# Designing a minibinder for a putative Morganellaceae transferase

The target is a putative transferase enzyme from Morganellaceae, possibly a single domain of it.

Target sequence: MISVLRVTVDPGFRGQHVPALLINTLKQTARDEGLQGLVVPVRPSLKSQYPLQDFVEYCRWKNDKGEPFDPWLRTHYRLGTKIIKPALRSMDIYGSLKQWEEWTGLTFPQSGEYIIPGGLVPLVVDAEKQMAYYIEPHLWVYHRLD

Starting binder: MPLPFEEKGNRIIAMLENKNGEFVVLILSEDRPLEVYRFSDFEEVLEFLKSLGIPSEEVREAYSEVKELLQ

Predicted complex (target, then binder):
């Protein structure tokens, strides 16, 4: 889920009402479809600023009020969601080094891990194969609709 | 040049089974109307979500956890 993370970042501390409104609209449509609940993979909105920190631990970070540190995780928390699980391989993007150079504007001269713009975790580069692998984690949550 | 998760992932993807045994996937994007996809077979849901970049094993695990929550 990427557009939600972007909306959360753009609204800042005032945009918590806007993201909650989007989730509530989604929940109403789900009720109209007869769903009892809603499973959502959540892309934490600020994790890309902490690409080297363990994803599971990042999801457990708290602010001064004891709520999730991450603003988008906090929005879901305030709506009463239950955490299903961290999904460490929630989205895989594989590509050639040339493709990743075009996407990132970086150069990858050797194998290893690289911080990329907007990435939640480092890009893994294999210079021998001329391939790179981005495996993005998400936190999967559940919204009850009844 | 936009990053791949900026092109594919500006969406809220939500899914679950309704009371009639149908599977529903909802996709909410800022720039498009809410999309609703209905499937009669869970394997079709997995193939659809895989085409969106979501591995089938993550979906199966999430559904197993949710079924325990609903008990």
């Amino acid at each position: 889920m990427i557009s939600v993370l972007r909306v959360t970042v753009d609204p800042g501390f005032r945009g918590q009402h806007v993201p909650a409104l989007l989730i509530n609209t989604l929940k109403q449509t789900a009720r109209d479809e007869g769903l009892q609940g809603l499973v959502v993979p959540v892309r934490p909105s600020l994790k890309s600023q902490y690409p080297l920190q363990d994803f599971v631990e990042y999801c457990r970070w708290k602010n001064d009020k004891g709520e999730p540190f991450d603003p988008w995780l906090r929005t879901h928390y305030r709506l009463g969601t239950k955490i299903i699980k961290p999904a460490l391989r929630s989205m895989d993007i594989y590509g050639s080094l040339k493709q990743w150079e075009e996407w990132t504007g970086l150069t990858f001269p050797q194998s290893g891990e690289y911080i990329i713009p907007g990435g939640l975790v480092p890009l893994v580069v294999d210079a021998e194969k001329q391939m790179a692998y981005y495996i993005e984690p998400h936190l999967w949550v559940y919204h009850r609709l009844d | 040049m936009p990053l791949p998760f900026e092109e594919k992932g500006n969406r809220i993807i939500a899914m679950l089974e309704n009371k009639n045994g149908e599977f529903v996937v909802l996709i909410l994007s800022e720039d498009r109307p809410l999309e609703v996809y209905r499937f009669s077979d869970f394997e079709e849901v997995l193939e659809f979500l895989k085409s969106l970049g979501i591995p089938s094993e993550e979906v199966r695990e999430a559904y197993s956890e949710v079924k325990e929550l609903l008990q």

Every structure and outcome here reflects a computer model's view of the interface, with nothing measured in a lab.

## The binder's sheet and flanking helices

L16N changes a leucine in the binder's first strand that rests against target G37. How does binding shift, if at all? The prediction shifts sharply upward, and this mutant becomes the parent sequence. N16 still lies against G37, but now hydrogen bonds to its backbone and also touches target L35. An exposed backbone offers polar groups that leucine cannot pair with, which probably explains why the amide suits this spot.

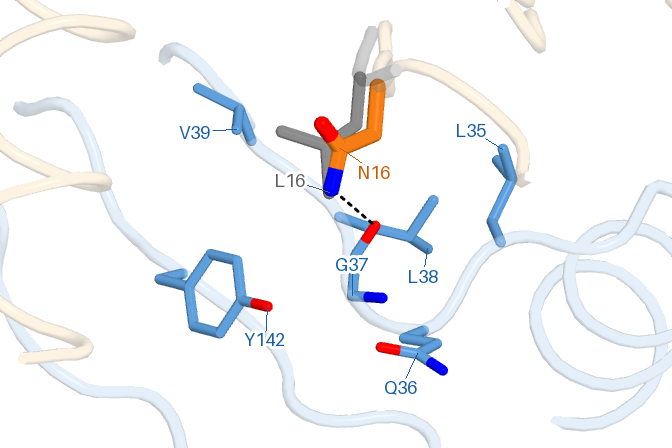
L16N beside target L35, G37 and V39, with the old side chain gray, the new one orange and target residues blue. The close-ups each come from a single predicted structure, whose polar contacts are dashed; only those that persist from model to model count as bonds in the text.

V24T alters a second-strand valine lying against target E33 and L35, while E58D shortens a third-helix glutamate touching target A87 and R89. Does the pair leave binding intact? No, predicted binding is badly impaired. T24 has no stable partner, and D58 only grazes target R6, far from its former neighbors. Both mutations are conservative on paper, yet both sites lose their contacts. Either could be responsible, and neither is kept.

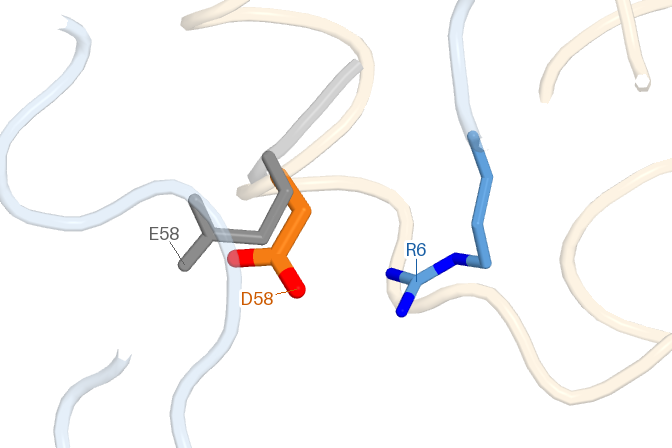
E58D near target R6, with the old binder laid onto the new pose.

A14S adds a hydroxyl where the binder's first strand meets target L38, and E35Q neutralizes a third-strand glutamate with no regular partner. Does binding go down? Yes, a long way in the model, so the parent sequence stays. S14 still meets L38 and Q35 brushes target L5, while binder M15 loses its packing against target V39. A hydroxyl may be unwelcome among these hydrophobic residues, though the lost charge could also matter.

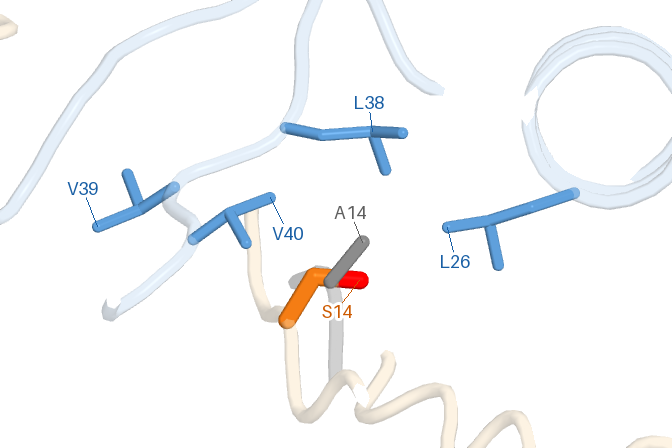
A14S among target L26, L38, V39 and V40.

E44L replaces a glutamate in the binder's second helix that makes no lasting contact with the target. What happens to binding? It is predicted to stay put, and the mutation is dropped. Binder P33, R38 and F39 pick up contacts near the target's N-terminus, but L44 itself finds no partner. A hydrophobic side chain presumably earns little without something to pack against.

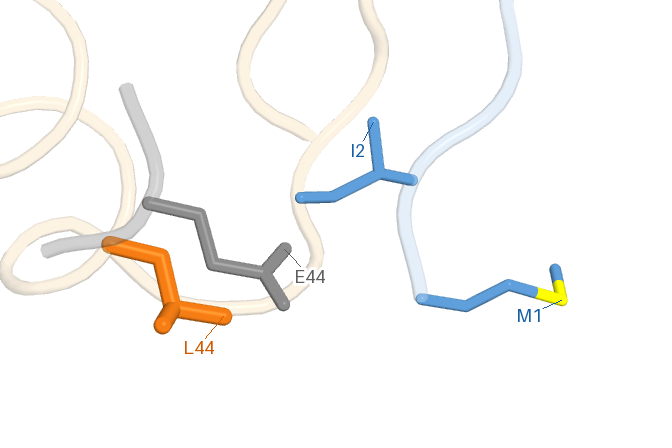
E44L near target M1 and I2.

L34I reshapes a third-strand leucine that sits on target L26 and T29, and G53E replaces a loop glycine just within reach of target S90 and M91. Would swapping the parent sequence for this mutant help? No, it is a major predicted setback. The binder shifts position, I34 keeps only T29, E53 has no consistent contact, and binder I54 leaves target W140. Isoleucine's earlier branch may fit poorly, or the loop may need glycine's flexibility.

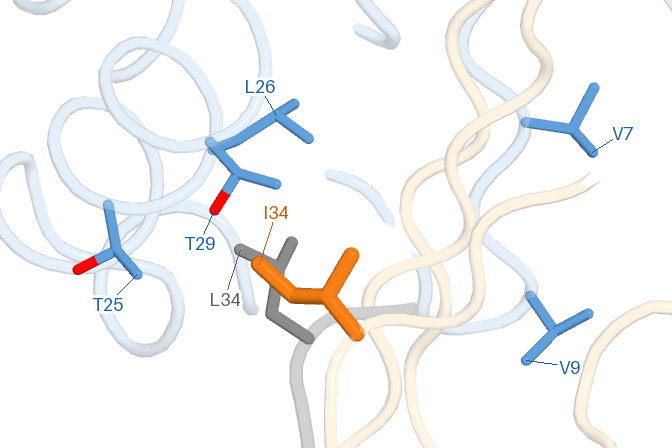
L34I with target V7, V9, T25, L26 and T29.

E35R reverses the charge of the binder's unpartnered glutamate, and A62L enlarges a third-helix alanine facing target W140. How does this mutant compare with the parent sequence? It is expected to bind far more weakly and is set aside. R35 finds no partner. L62 reaches target V39 and I84 as well as W140, but binder E65 and L69 lose their contacts with target I84 and K82. Leucine may wedge the helix away, although this mutant and the A14S one both remove E35, which is also a suspect.

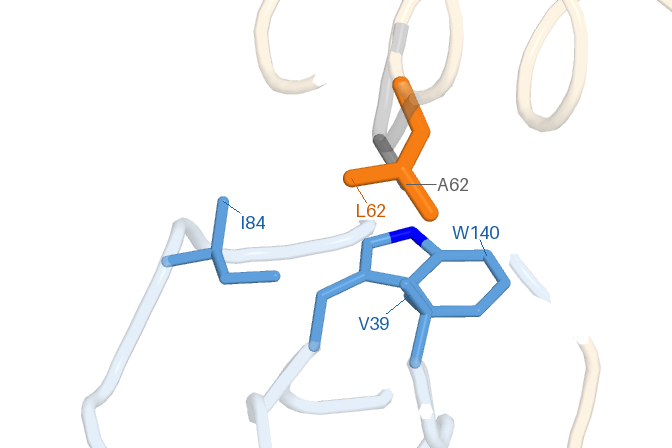
A62L facing target V39, I84 and W140.

E58M, on its own, removes the charge from the binder glutamate lying against target A87 and R89. Which way does binding move? The prediction falls steeply, so E58 stays. The binder settles in a different position, with M58 making only glancing contact with target S90. In this parent sequence, glutamate seems to help locate the helix beside a positively charged stretch of the target.

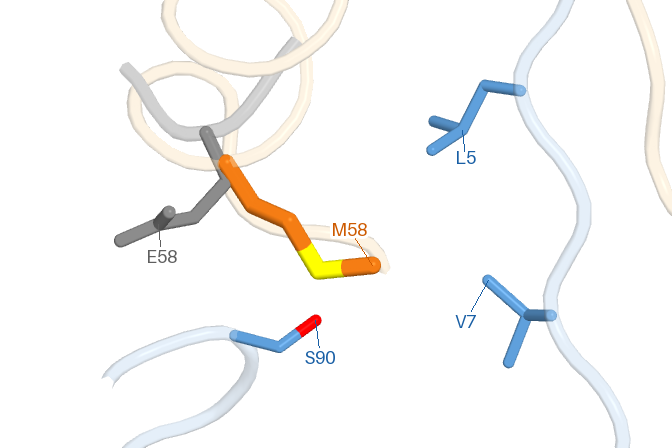
E58M with target L5, V7 and S90, the old binder laid onto the new pose.

## The surface around target W140

M15F changes a first-strand methionine that touches target V39 and W140 and shares a backbone hydrogen bond with V39. Does binding survive? Yes, and the model says it improves, making this the new parent sequence. F15 keeps the same partners and the backbone bond, while binder K19 gains a backbone bond with target G34. A rigid aromatic ring probably fills the space beside the tryptophan better than a flexible methionine.

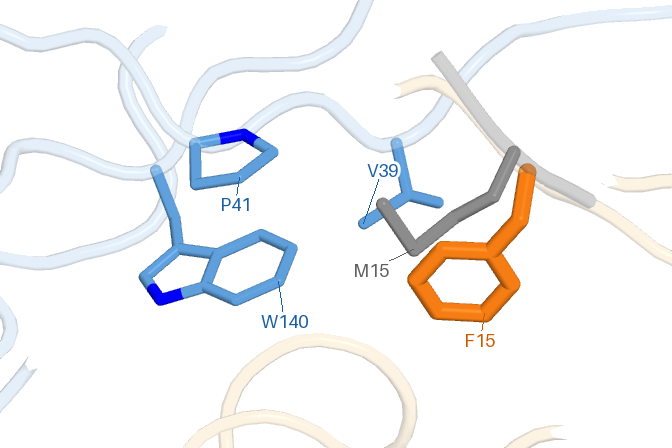
M15F beside target V39, P41 and W140.

L28K puts a charge on a second-strand position touching target L22 and L26, while I54Y enlarges a loop isoleucine resting on target W140. Is there a drop in binding? No, predicted binding rises instead, and both mutations are carried forward. K28 still meets L22, as lysine's long hydrocarbon stem allows, and Y54 spreads across target P41, M91 and H138. The tyrosine's wider reach is an appealing explanation, but the two mutations are never tested apart.

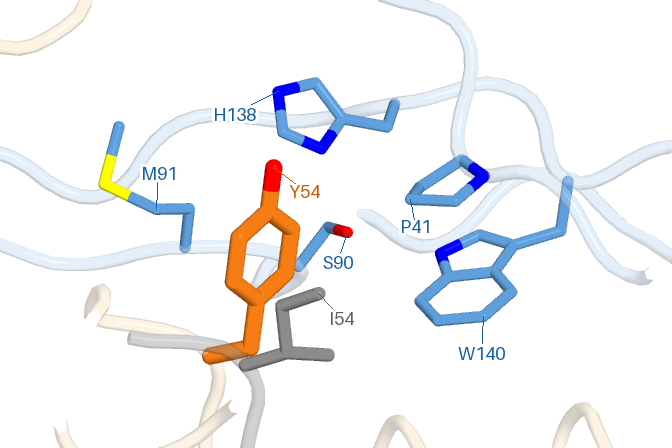
I54Y among target P41, S90, M91, H138 and W140.

E58M now comes paired with L69V. In the current parent sequence, binder E58 forms salt bridges with target K85 and R89, and L69, further along the helix, touches target I83 and I84. What becomes of binding? It holds steady in the prediction, and neither mutation is adopted. M58 lies against target A87, S90 and W140, while V69 touches I84 and K82, with a backbone hydrogen bond to the latter. The contrast with E58M alone suggests that context matters: F15 and Y54 may now steady the binder, or V69 may compensate.

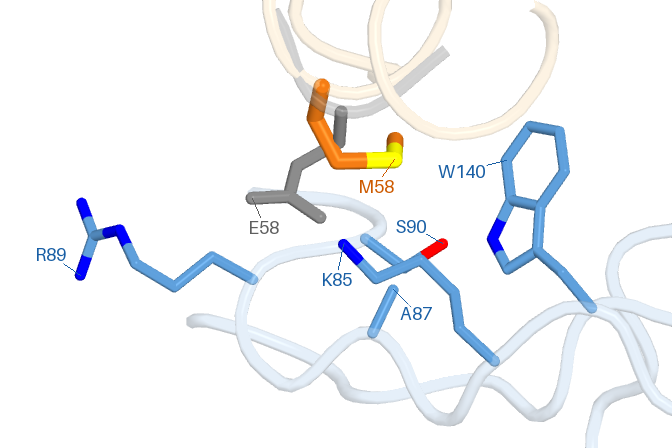
E58M with target K85, A87, R89, S90 and W140.

## The binder's loops and third strand

K19V and P33L alter two binder loops, where K19 shares a backbone hydrogen bond with target G34 and P33 touches target R6. Would this mutant be a step up? No, the model sees a sideways move, and the parent sequence stands. V19 keeps the backbone bond and packs against target G34 and Q36, while L33 extends to target V7. Extra hydrophobic contact at these edges apparently adds little.

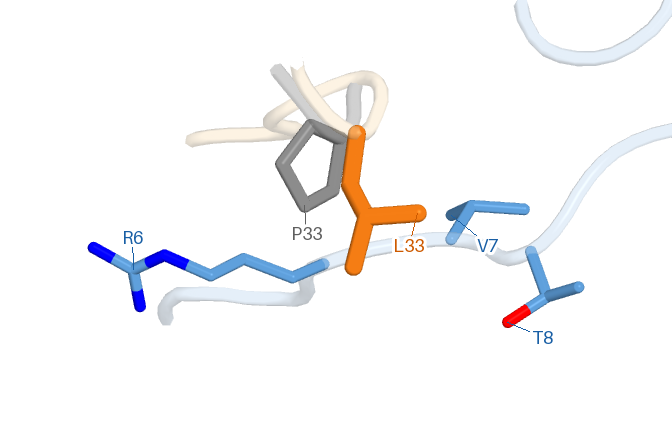
P33L beside target R6, V7 and T8.

Y37H swaps out a third-strand tyrosine that has no persistent target contact. How does the mutant measure up against the parent sequence? It is predicted to bind about as well, and is not kept. H37 also stays clear of the target, so the choice of ring probably matters little here.

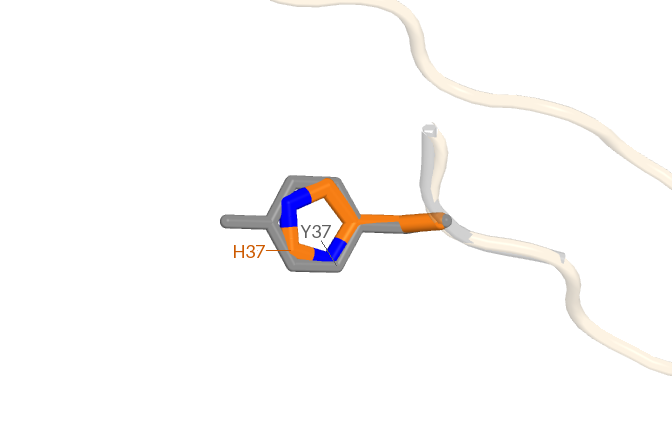
Y37H, with no target residue close enough to be drawn.

R38K changes the binder arginine that forms a salt bridge with target E33. Does binding move either way? Not appreciably in the model, so R38 remains. K38 preserves the salt bridge and shows a backbone hydrogen bond with target I2. Either positive side chain seems able to serve this glutamate.

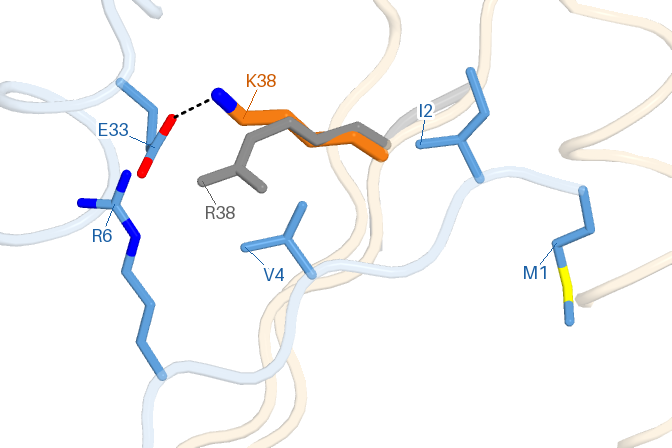
R38K with target M1, I2, V4, R6 and E33.

## Near target W103 and S90

L3F enlarges a leucine in the binder's N-terminal tail that contacts target I93, W100 and W103. Is binding preserved? Yes, the prediction is essentially untouched, and the parent sequence keeps its leucine. F3 stays on W103 but trades the other partners for target T104 and P117. The patch appears to accept either hydrophobic shape without rewarding the larger one.

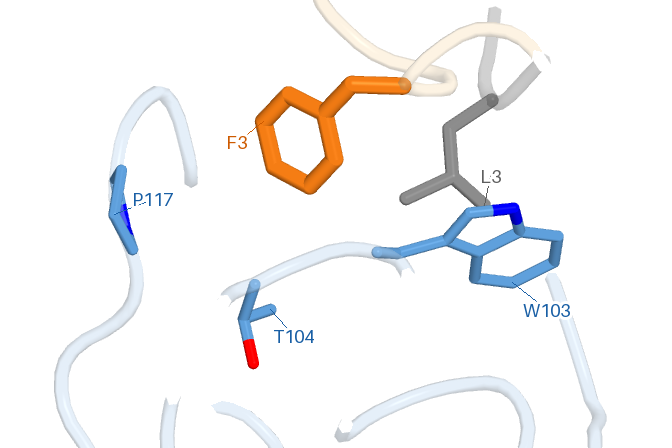
L3F by target W103, T104 and P117, with the old binder laid onto the new pose.

K8V replaces a first-helix lysine with no settled target contact, and P55N replaces a loop proline that only skims target residues R89 to D92. Does binding weaken? No, it is predicted to strengthen, and both mutations join the parent sequence. V8 packs against target R43 and M91, and N55 makes a backbone hydrogen bond with target S90. Proline has no backbone NH to donate, so replacing it may permit that bond. Valine also removes a positive charge near R43, and either mutation could account for the gain.

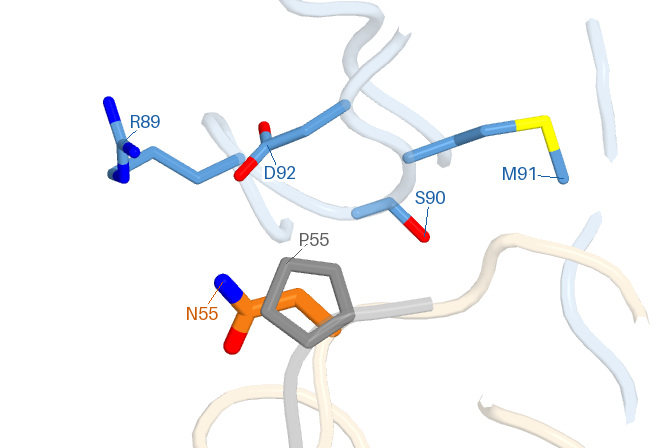
P55N alongside target R89, S90, M91 and D92.

E17M changes a first-strand glutamate at the fringe of target L35, and N55Q lengthens the residue whose backbone bonds to target S90. What does that do to binding? The computed result stays level, and neither is retained. M17 remains at the fringe, while Q55 keeps the bond and adds packing against target S90 and D92. This fits the idea that the backbone at binder position 55 matters more than the side chain's length.

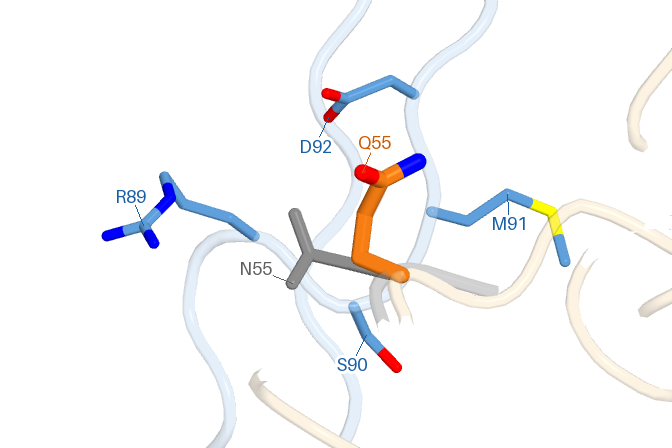
N55Q alongside target R89, S90, M91 and D92.

## Along the target's N-terminus

P33D replaces the binder proline touching target R6, and E44L returns at a glutamate that now hydrogen bonds to the backbone of target M1. Would this mutant improve on the parent sequence? No, it is a lateral change in the prediction and goes no further. D33 touches target R6 and V7 without forming a salt bridge, and L44 hardly reaches target M1. Placing opposite charges side by side does not guarantee that they pair, and the lost hydrogen bond seems dispensable.

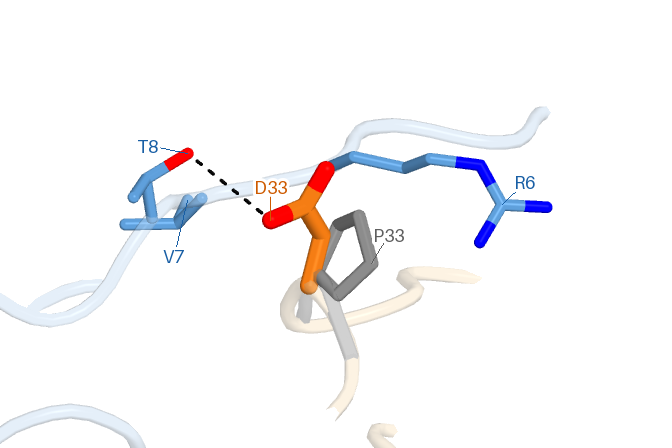
P33D beside target R6, V7 and T8.

Y37H comes up again, now that the binder's tyrosine lies against target M1 and V4. How do mutant and parent sequence compare? Their predicted binding is much the same, so Y37 stays. H37 loses those contacts, and both the backbone bond from binder L34 to target V7 and the salt bridge from binder E35 to target R6 disappear. That so much can go at no clear cost suggests these contacts contribute little.

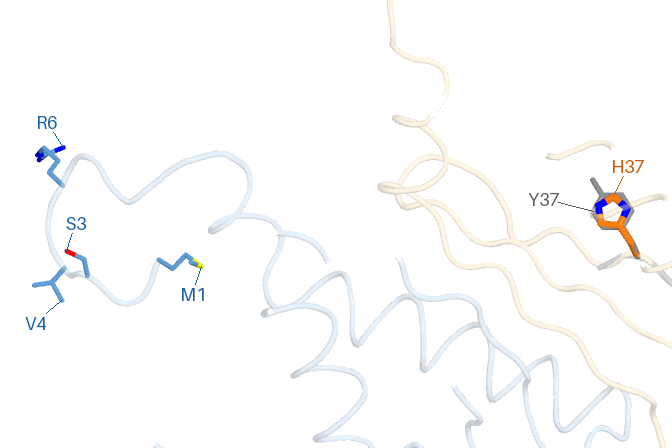
Y37H with target M1, S3, V4 and R6.

Y37H is next combined with E58S. Binder Y37 touches target M1 and V4, while E58 forms a salt bridge with target K85, packs against A87, R89 and S90, and hydrogen bonds to the backbone of L88 and R89. Where does binding go? In the model it stays where it is, and the parent sequence is unchanged. H37 again lets go of the target. S58 keeps a hydrogen bond to the R89 backbone, and binder E65 gains a salt bridge with K85, perhaps covering for the missing charge.

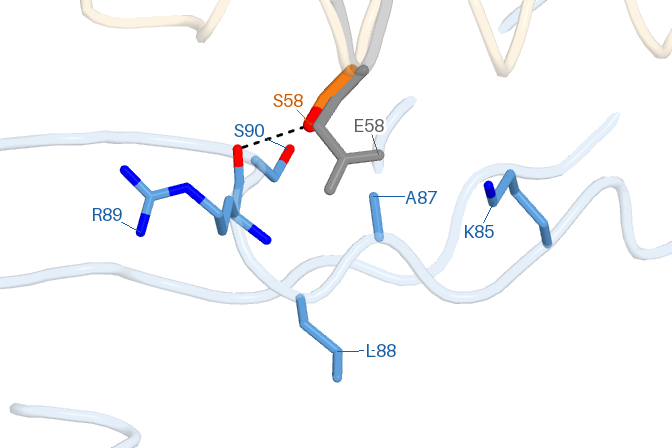
E58S with target K85, A87, L88, R89 and S90.

## What this target wants from a binder

The best design carries K8V, M15F, L16N, L28K, I54Y and P55N. It is predicted to bind far better than the starting binder, with a confidently modelled interface.

Final binder: MPLPFEEVGNRIIAFNENKNGEFVVLIKSEDRPLEVYRFSDFEEVLEFLKSLGYNSEEVREAYSEVKELLQ

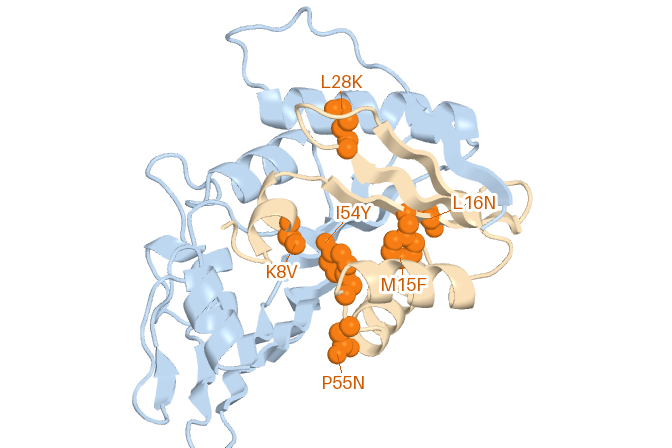
The final complex, with the target pale blue, the binder pale orange and side chains that differ from the start shown as orange spheres.

The predictions favor a first strand that matches both the target's backbone and its hydrophobic surface. The best-supported choices are asparagine at binder position 16, bonding to the backbone of target G37, and phenylalanine at 15, against target V39 and W140. Tyrosine at 54, valine at 8 and a residue with a free backbone NH at 55 appear to suit the area around target S90 and M91, though each arrives as part of a pair, as does lysine at 28.

The modelled interface also rests on hydrophobic binder residues: L3 on target W103, F5 on target I93 and Y134, and I12, L26 and L34 along the target helix containing L26. Either arginine or lysine at binder position 38 pairs with target E33. Glutamate at 58 is the safest choice beside target K85 and R89, although later mutants tolerate its loss.

The predictions argue for caution with a polar residue at binder position 14 or 24, a bulky one at 62, and changes to L34, E35 or G53, all of which figure in paired mutants with large losses. They give little reason to add hydrophobic side chains at peripheral positions 17, 19, 33 and 44.